# Mutating a minibinder against Kordia spermidine/spermine N(1)-acetyltransferase

The surface this 74-residue minibinder covered on spermidine/spermine N(1)-acetyltransferase from Kordia comprised one side of a helix, the loop leading into it and the neighbouring strands. It mixed exposed hydrophobic side chains with acidic and basic ones, and the binder met it mainly with its first and third helices. All structures and binding effects described here were computed, not measured.

Target sequence: MIRIEKAVIDDLERIAEIGRITFLETYLPNTPKEAVESFVATAFDLDTLRAEFNIESIHYFIIFSDETLAGYGKIELNAQNEMLETPQLTKLERFYVLKEFHGHKLGAQLFNHLVQFSKEQQQRGMWLYVLIANERALRFYTKNNFQIVGEYDFKISETRYNPNYVMYLVY

Starting binder: MSEDEKLFLEFKKKLMSEAQKLMTTDDEKEKKKIIDEAMDVFYEKFPQFLDPKNEYAEMAQIRLENLKLLVNSN

A model of the two together, with the target as the first chain:
Amino acid sequence: MIRIEKAVIDDLERIAEIGRITFLETYLPNTPKEAVESFVATAFDLDTLRAEFNIESIHYFIIFSDETLAGYGKIELNAQNEMLETPQLTKLERFYVLKEFHGHKLGAQLFNHLVQFSKEQQQRGMWLYVLIANERALRFYTKNNFQIVGEYDFKISETRYNPNYVMYLVY
Amino acid sequence: MSEDEKLFLEFKKKLMSEAQKLMTTDDEKEKKKIIDEAMDVFYEKFPQFLDPKNEYAEMAQIRLENLKLLVNSN
């Protein structure tokens, strides 16, 4: 009873809700609360999401388990990273499964769907940022043949940065 | 670029390489050897980052702690 759908404009409120929940679950342990909440307020605002649906290279996907919304993903086609010279790369911008669904293999199914879509869009690989402290995500991406190719430090305040790896999968 | 900045870049590259090894290694004895080697390098070549007043010490410690977590969770 697992179902994956490419999100449409009618899904905006679903994405906003699950996006806020999953972002908080992921970043609150390692990031100041004010920075996380500020990002959430902007990134999952309905007008922001609506604008993104007008961008042809941005695609959202939602995954259901027994008709319950369990996770979502956001990719951007043709998203260049300065550390990588290959063109036609897909950025995995967001990839989240609600904590209550961890251990149900939904992450692998959603990920495989995103990769297949990326390949169908003539992309040559996929790259992402992942917190160096997020060992669960690091192991997941390594099992899926990503390699660490660099680091990127996200500024979260005037004096604080969240260090990330840049990981890269060649198709 | 300051000397500490150059050494911190070198430190980051070393730890990134060790993290990659840990994530692709299944043998627990080998993982422990990788961690022990990384700590030896840290104390020998990067002792200034042990001083909490050094501007890079906090970032160095974060990376070392995260590296250790990869051993215990594999």

In the starting model, binder Lys12, Met16, Gln20 and Met23 lined up along helix 1, reaching from the target's strands to its helix. Binder Arg63, Asn66 and Leu70 made contact from helix 3, followed by Ser73 in the tail. Each step mutated the running best and was compared with it.

## 1. Arg63Leu

Arg63Leu was predicted to be strongly deleterious. From helix 3, the arginine had formed salt bridges with target Glu151 and Asp153, and the leucine variant could not be placed reliably on the target. Leucine carries no charge to pair with those carboxylates, which probably explained the loss. The starting design remained the running best.

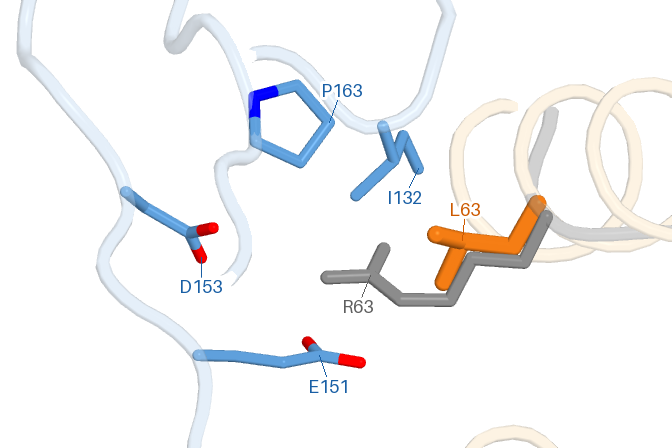
Arg63Leu laid onto the earlier pose, with the old side chain in gray, the new one in orange and target Ile132, Glu151, Asp153 and Pro163 in blue. Dashes in these pictures mark polar contacts in a single prediction; the text follows the consensus of the predictions, so the two can differ.

## 2. Ser73Asn

The prediction for Ser73Asn was neutral, and the mutation was not kept. Serine had rested against target Glu135 and hydrogen-bonded to it, whereas asparagine only grazed target Arg139. Binder Met23 also traded target Ile148 for Arg139. The tail's hydrogen bond seemed to be worth little, as is common where water competes for the same groups.

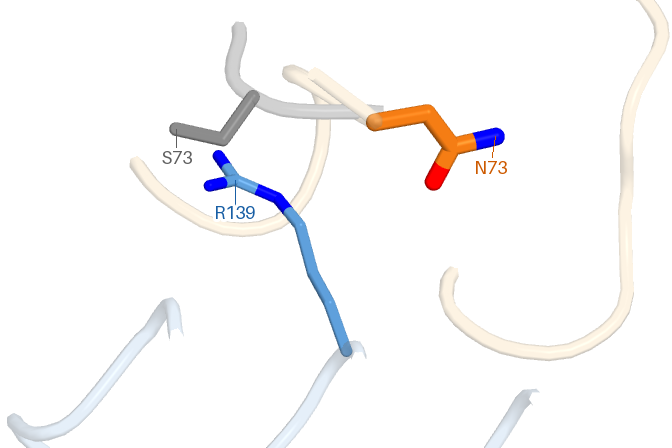
Ser73Asn beside target Arg139, with the old binder laid onto the new pose.

## 3. Ile62Val/Asn74Gln

Ile62Val/Asn74Gln was predicted to be neutral and was set aside. At binder position 62 in helix 3, either side chain just brushed target Ile132 and Pro163. The terminal residue lost a faint contact with target Arg139, while binder Ala19 settled against target Tyr165. Conservative changes at such lightly engaged positions apparently had little to disturb.

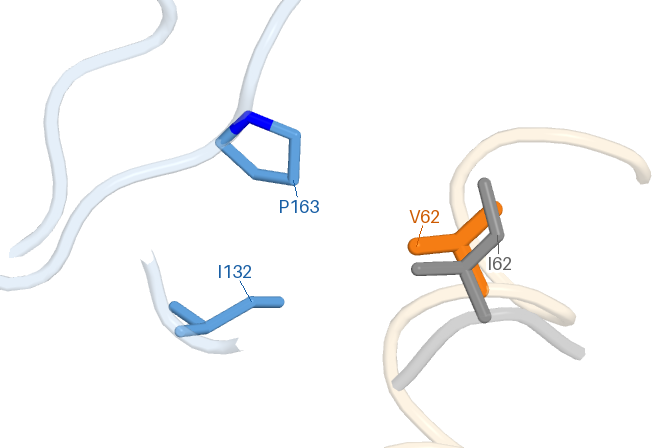
Ile62Val near target Ile132 and Pro163.

## 4. Met23Leu/Leu70Glu

Together, Met23Leu/Leu70Glu had a neutral predicted effect, leaving the running best unchanged. Binder Leu23 kept methionine's packing against target Leu138 and Thr142 but not Ile148, and binder Ala19 gained target Tyr165. Binder Glu70 brought a negative charge near target Glu135, yet preserved the backbone hydrogen bond to target Arg139. Both mutations might have been harmless, or a gain from one might have cancelled a cost from the other.

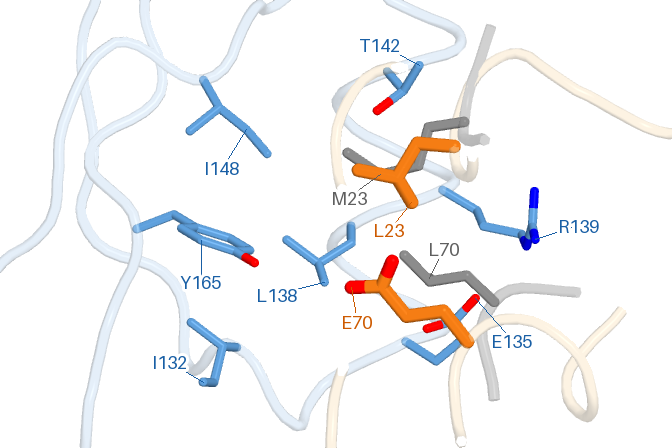
Met23Leu/Leu70Glu among target residues including Glu135, Leu138, Arg139, Thr142 and Ile148.

## 5. Lys13Ser/Gln20Lys

Lys13Ser/Gln20Lys was predicted to impair binding and was dropped. No dependable bound arrangement emerged. Of these helix 1 residues, Lys13 had made no lasting target contact, while Gln20 had leaned on target Gln147 and hydrogen-bonded to the backbone of target Ile148. Losing the glutamine was therefore the likelier cause, although serine, a poor helix former, could have contributed.

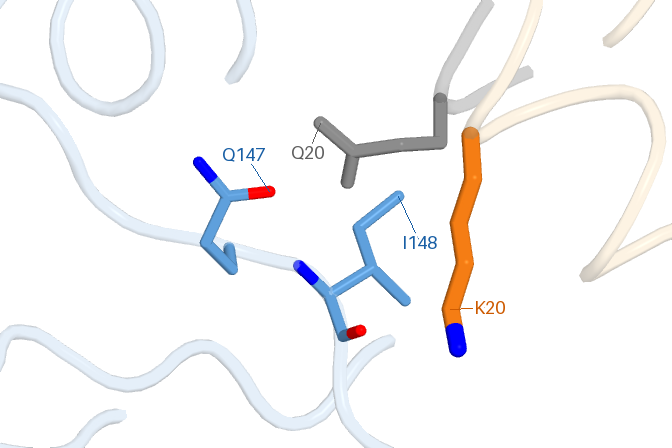
Gln20Lys beside target Gln147 and Ile148.

## 6. Leu15Arg

Leu15Arg was predicted to improve binding, and this variant became the running best. Leucine at this helix 1 position had no consistent partner on the target, and arginine only skimmed target Tyr165. The clearer changes lay elsewhere: binder Ala19 packed against Tyr165, binder Glu58 gained packing and a salt bridge with target Arg160, and binder Asn66 let go of target Ala133. The benefit may thus have been indirect, through a small adjustment in how the helices sat.

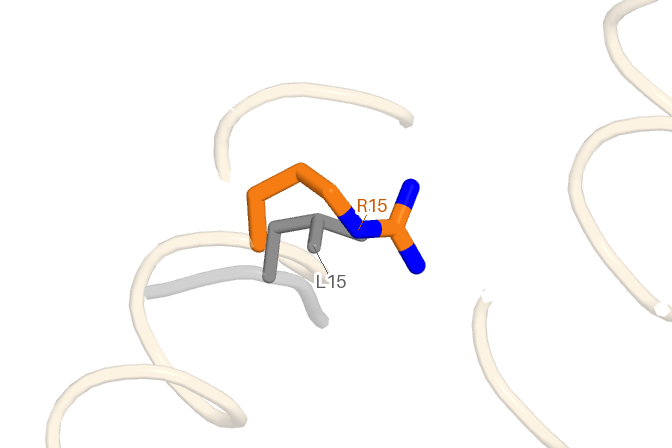
Leu15Arg, with no target residue near enough to be drawn.

## 7. Gln20Phe

Gln20Phe came out as deleterious in the prediction, so glutamine stayed. The ring lay against target Gln147 and Ile148, but the hydrogen bond to the Ile148 backbone was gone. Exposed backbone groups on a strand need polar partners, and covering them with a nonpolar ring was probably a poor exchange.

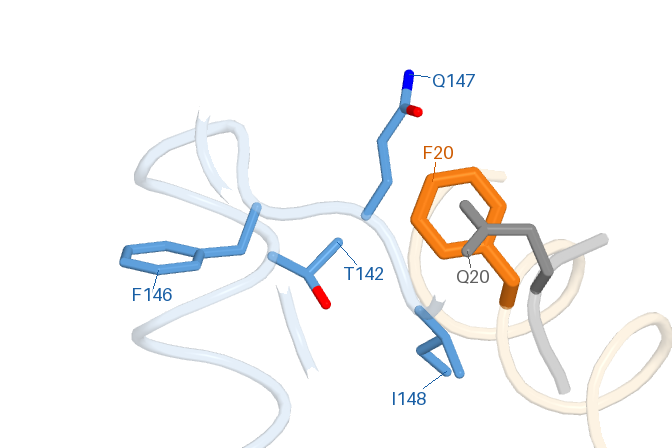
Gln20Phe with target Thr142, Phe146, Gln147 and Ile148.

## 8. Arg63Ala

Arg63Ala was predicted to impair binding severely and was discarded. In the running best, the arginine had packed against target Ile132 as well as pairing with Glu151 and Asp153. Alanine offered neither reach nor charge, and the binder's placement became uncertain. Since a small replacement fared poorly just as leucine had, the missing arginine was a better explanation than any clash.

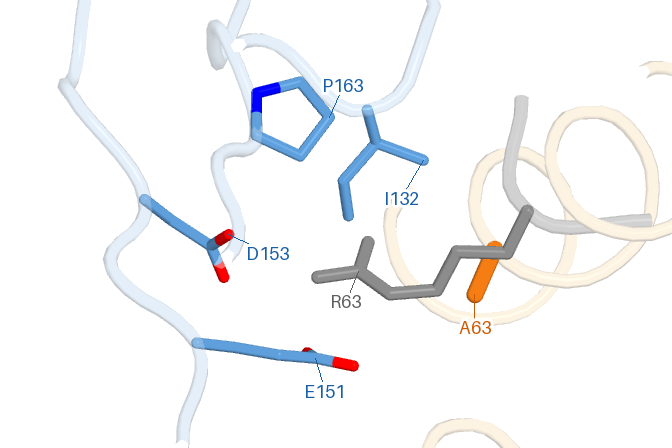
Arg63Ala facing target Ile132, Glu151, Asp153 and Pro163.

## 9. Met16Val

The predicted effect of Met16Val was deleterious, and it was not carried forward. Methionine had stretched from helix 1 across target Ile148, Gly150 and Tyr165. Valine kept Ile148 and Gly150 but met Glu151 instead of Tyr165. Binder Met23 moved from target Ile148 to Arg139, and binder Gln20 and Arg63 added packing against target Gln147 and Glu151, respectively. Glycine leaves a hollow on a strand's surface, which flexible methionine plausibly filled better than short, branched valine.

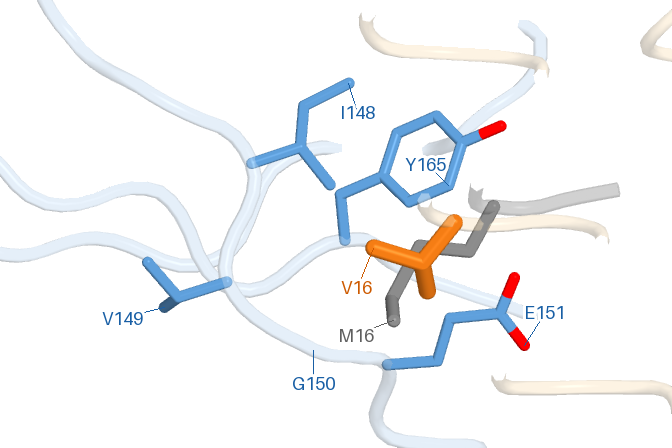
Met16Val over target Ile148, Val149, Gly150, Glu151 and Tyr165.

## 10. Lys12Leu/Leu69Ala

Lys12Leu/Leu69Ala was predicted to be highly deleterious, and neither mutation was retained. The variant had no trustworthy docked position. Binder Lys12 had lain along target Glu151 and formed a salt bridge with Asp153, whereas binder Leu69 in helix 3 had hardly reached target Glu135. Removing a positive charge from the acidic patch was the more plausible cause, but neither mutation was tested alone.

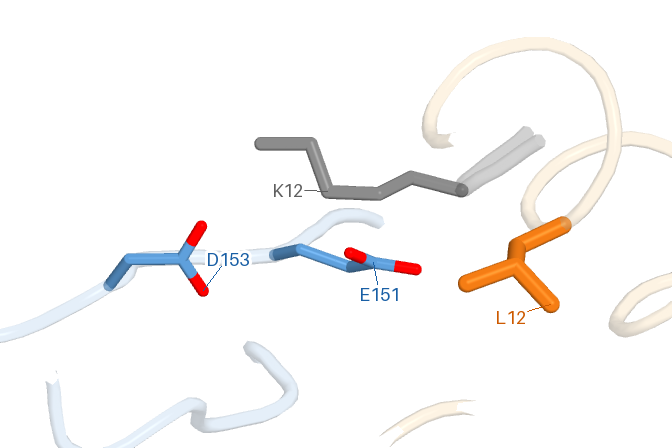
Lys12Leu laid onto the earlier pose, next to target Glu151 and Asp153.

## 11. Gln20Arg/Leu69Tyr

For Gln20Arg/Leu69Tyr, the prediction was sharply impaired binding, so the running best stood. No convincing complex was obtained, leaving the new contacts unknown. Arginine can donate hydrogen bonds, but it is longer than glutamine and may not have fitted against the backbone of target Ile148. This pair alone could not separate that effect from the tyrosine's.

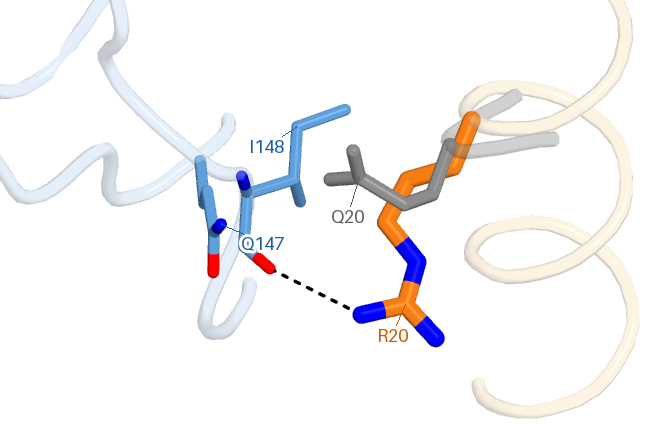
Gln20Arg near target Gln147 and Ile148.

## 12. Leu69Tyr

On its own, Leu69Tyr was predicted to be deleterious and was rejected. Tyrosine pressed against target Glu135 and hydrogen-bonded to target Arg139, far more than leucine had done. However, binder Lys12 lost its packing against target Glu151, and binder Met16 lost target Tyr165, so the local gain may have come at the expense of helix 1. The larger drop in step 11 suggested that Gln20Arg had added harm of its own.

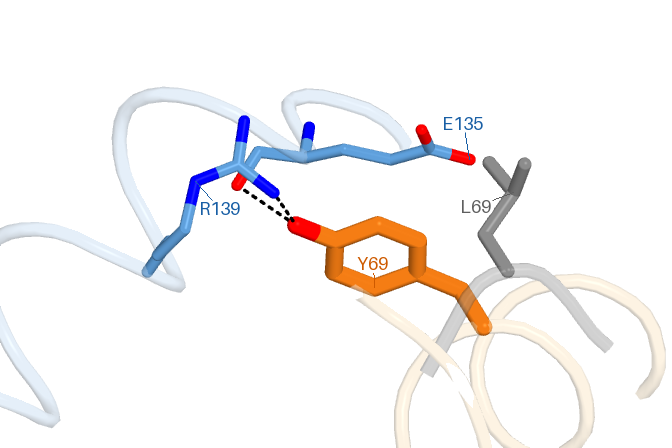
Leu69Tyr with target Glu135 and Arg139.

## 13. Met16His

Met16His was predicted to impair binding, and methionine stayed in place. Histidine still touched target Ile148, Gly150 and Tyr165, and added packing and a hydrogen bond with Glu151. Binder Gln20 and Leu70 also gained target Gln147 and Glu135, respectively. Against that, the salt bridge from binder Lys12 to target Asp153 disappeared, as did the packing of binder Met23 against target Ile148 and binder Glu58 against target Arg160. A rigid polar ring apparently unsettled the surrounding interface.

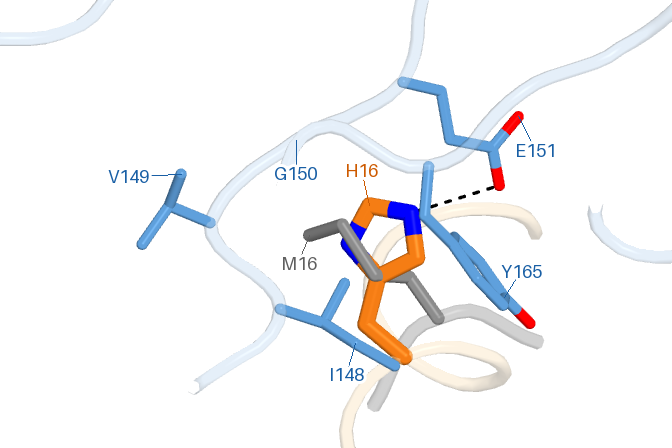
Met16His against target Ile148, Val149, Gly150, Glu151 and Tyr165.

## 14. Met23Leu/Leu69Phe

Met23Leu/Leu69Phe was predicted to be beneficial, and both mutations joined Leu15Arg in the running best. Binder Leu23 sat against Leu138, Arg139 and Thr142 of the target helix, giving up Ile148. Binder Phe69 packed against target Glu135, and both it and binder Asn72 made backbone hydrogen bonds to target Arg139. Unlike the tyrosine variant, this one preserved the contacts of binder Lys12 and Met16. A snugger fit around the target helix was a reasonable explanation, though neither mutation could be credited separately.

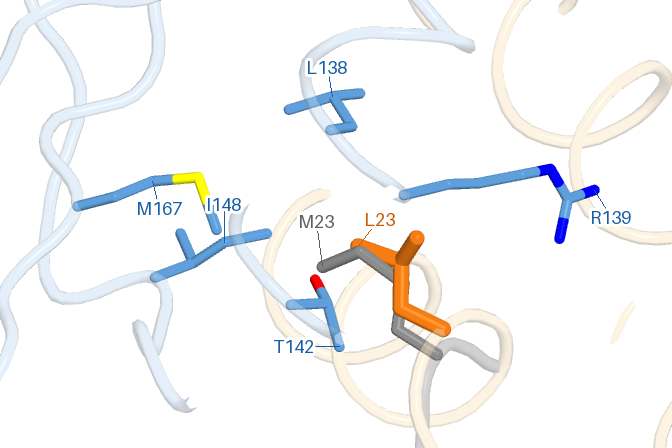
Met23Leu with target Leu138, Arg139, Thr142, Ile148 and Met167.

## 15. Met59Ser/Arg63Lys

A strongly deleterious effect was predicted for Met59Ser/Arg63Lys, which was not kept. In helix 3, serine lost methionine's packing against target Tyr161 and Pro163, while lysine paired with target Glu151 but missed Asp153 and Ile132. The binder shifted, separating its Lys12 from target Asp153 and its Glu58 from target Arg160. New contacts from binder Gln20, Leu23 and Thr24 to target Phe146, Arg139 and Thr142, respectively, did not compensate. Arginine's broad guanidinium group may have spanned the acids better than lysine could, but the lost methionine might have mattered as much.

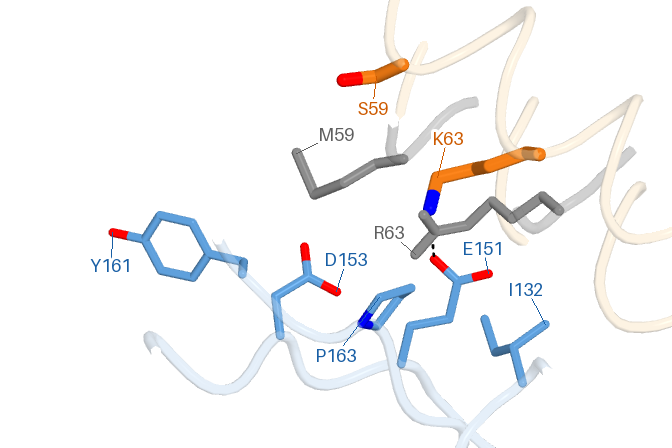
Met59Ser/Arg63Lys opposite target Ile132, Glu151, Asp153, Tyr161 and Pro163.

## 16. Arg15Met

Arg15Met was predicted to be neutral, so arginine remained. Methionine made the same glancing contact with target Tyr165, and binder Lys31 came near the similarly charged target Arg139 without evident cost. The gain in step 6 therefore seemed not to require a positive charge. The direct contacts did not explain why leucine had fared worse.

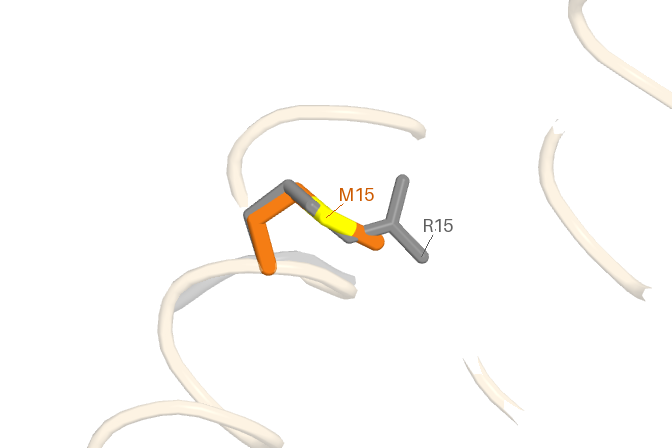
Arg15Met, with no target residue within drawing distance.

## 17. Phe69Lys

Phe69Lys was predicted to improve binding and gave the new running best. Lysine surrendered the packing against target Glu135 and the backbone hydrogen bond to Arg139, only lightly touching those residues and Ala133. The contacts did not account for the gain. Lysine may have suited a partly exposed helical position, with some longer-range attraction to Glu135, but no salt bridge was modelled.

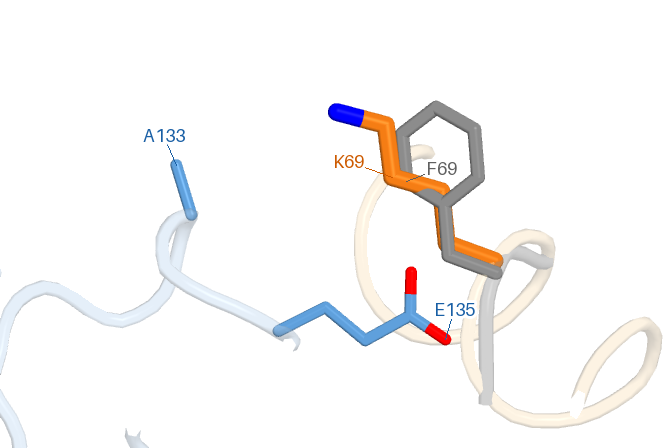
Phe69Lys near target Ala133 and Glu135.

## The resulting design and what the predictions favored

The best design overall carried Leu15Arg/Met23Leu/Leu69Lys. It was predicted to bind far better than the start, with a confidently modelled interface.

Final binder: MSEDEKLFLEFKKKRMSEAQKLLTTDDEKEKKKIIDEAMDVFYEKFPQFLDPKNEYAEMAQIRLENLKKLVNSN

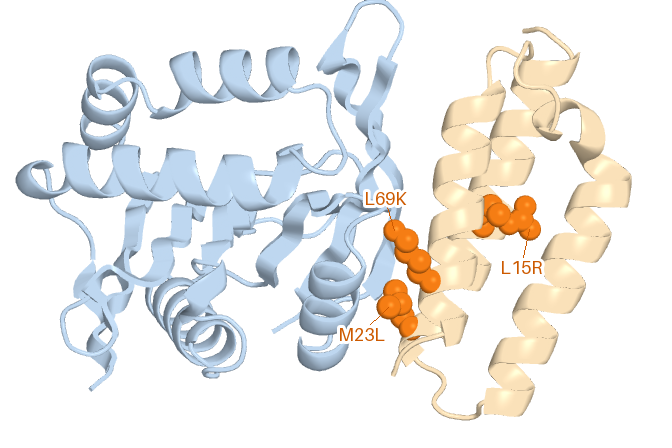
The whole final complex, with the target in pale blue, the binder in pale orange and the side chains that differ from the start as orange spheres.

Above all, the predictions favored positive charge facing target Glu151 and Asp153: arginine at binder position 63 and, on less direct evidence, lysine at 12. Along helix 1, they favored flexible, hydrophobic methionine at 16 over target Gly150, glutamine at 20 to hydrogen-bond to the backbone of target Ile148, and leucine or methionine at 23 against the target helix.

Around that core, binder Ala19 met target Tyr165, binder Glu58 paired with target Arg160, and binder Met59 and Ile62 covered target Tyr161 and Pro163. Binder Asn66 and Leu70 made hydrogen bonds involving backbone atoms with target Ile132 and Arg139. None of these positions was tested alone. At the binder's rim, long flexible side chains did best: arginine or methionine at 15, and lysine at 69.

The predictions argued against nonpolar replacements for binder Arg63, valine or histidine at 16, aromatic and probably basic residues at 20, and tyrosine at 69. They generally favored preserving the core over adding local contacts that disturbed it.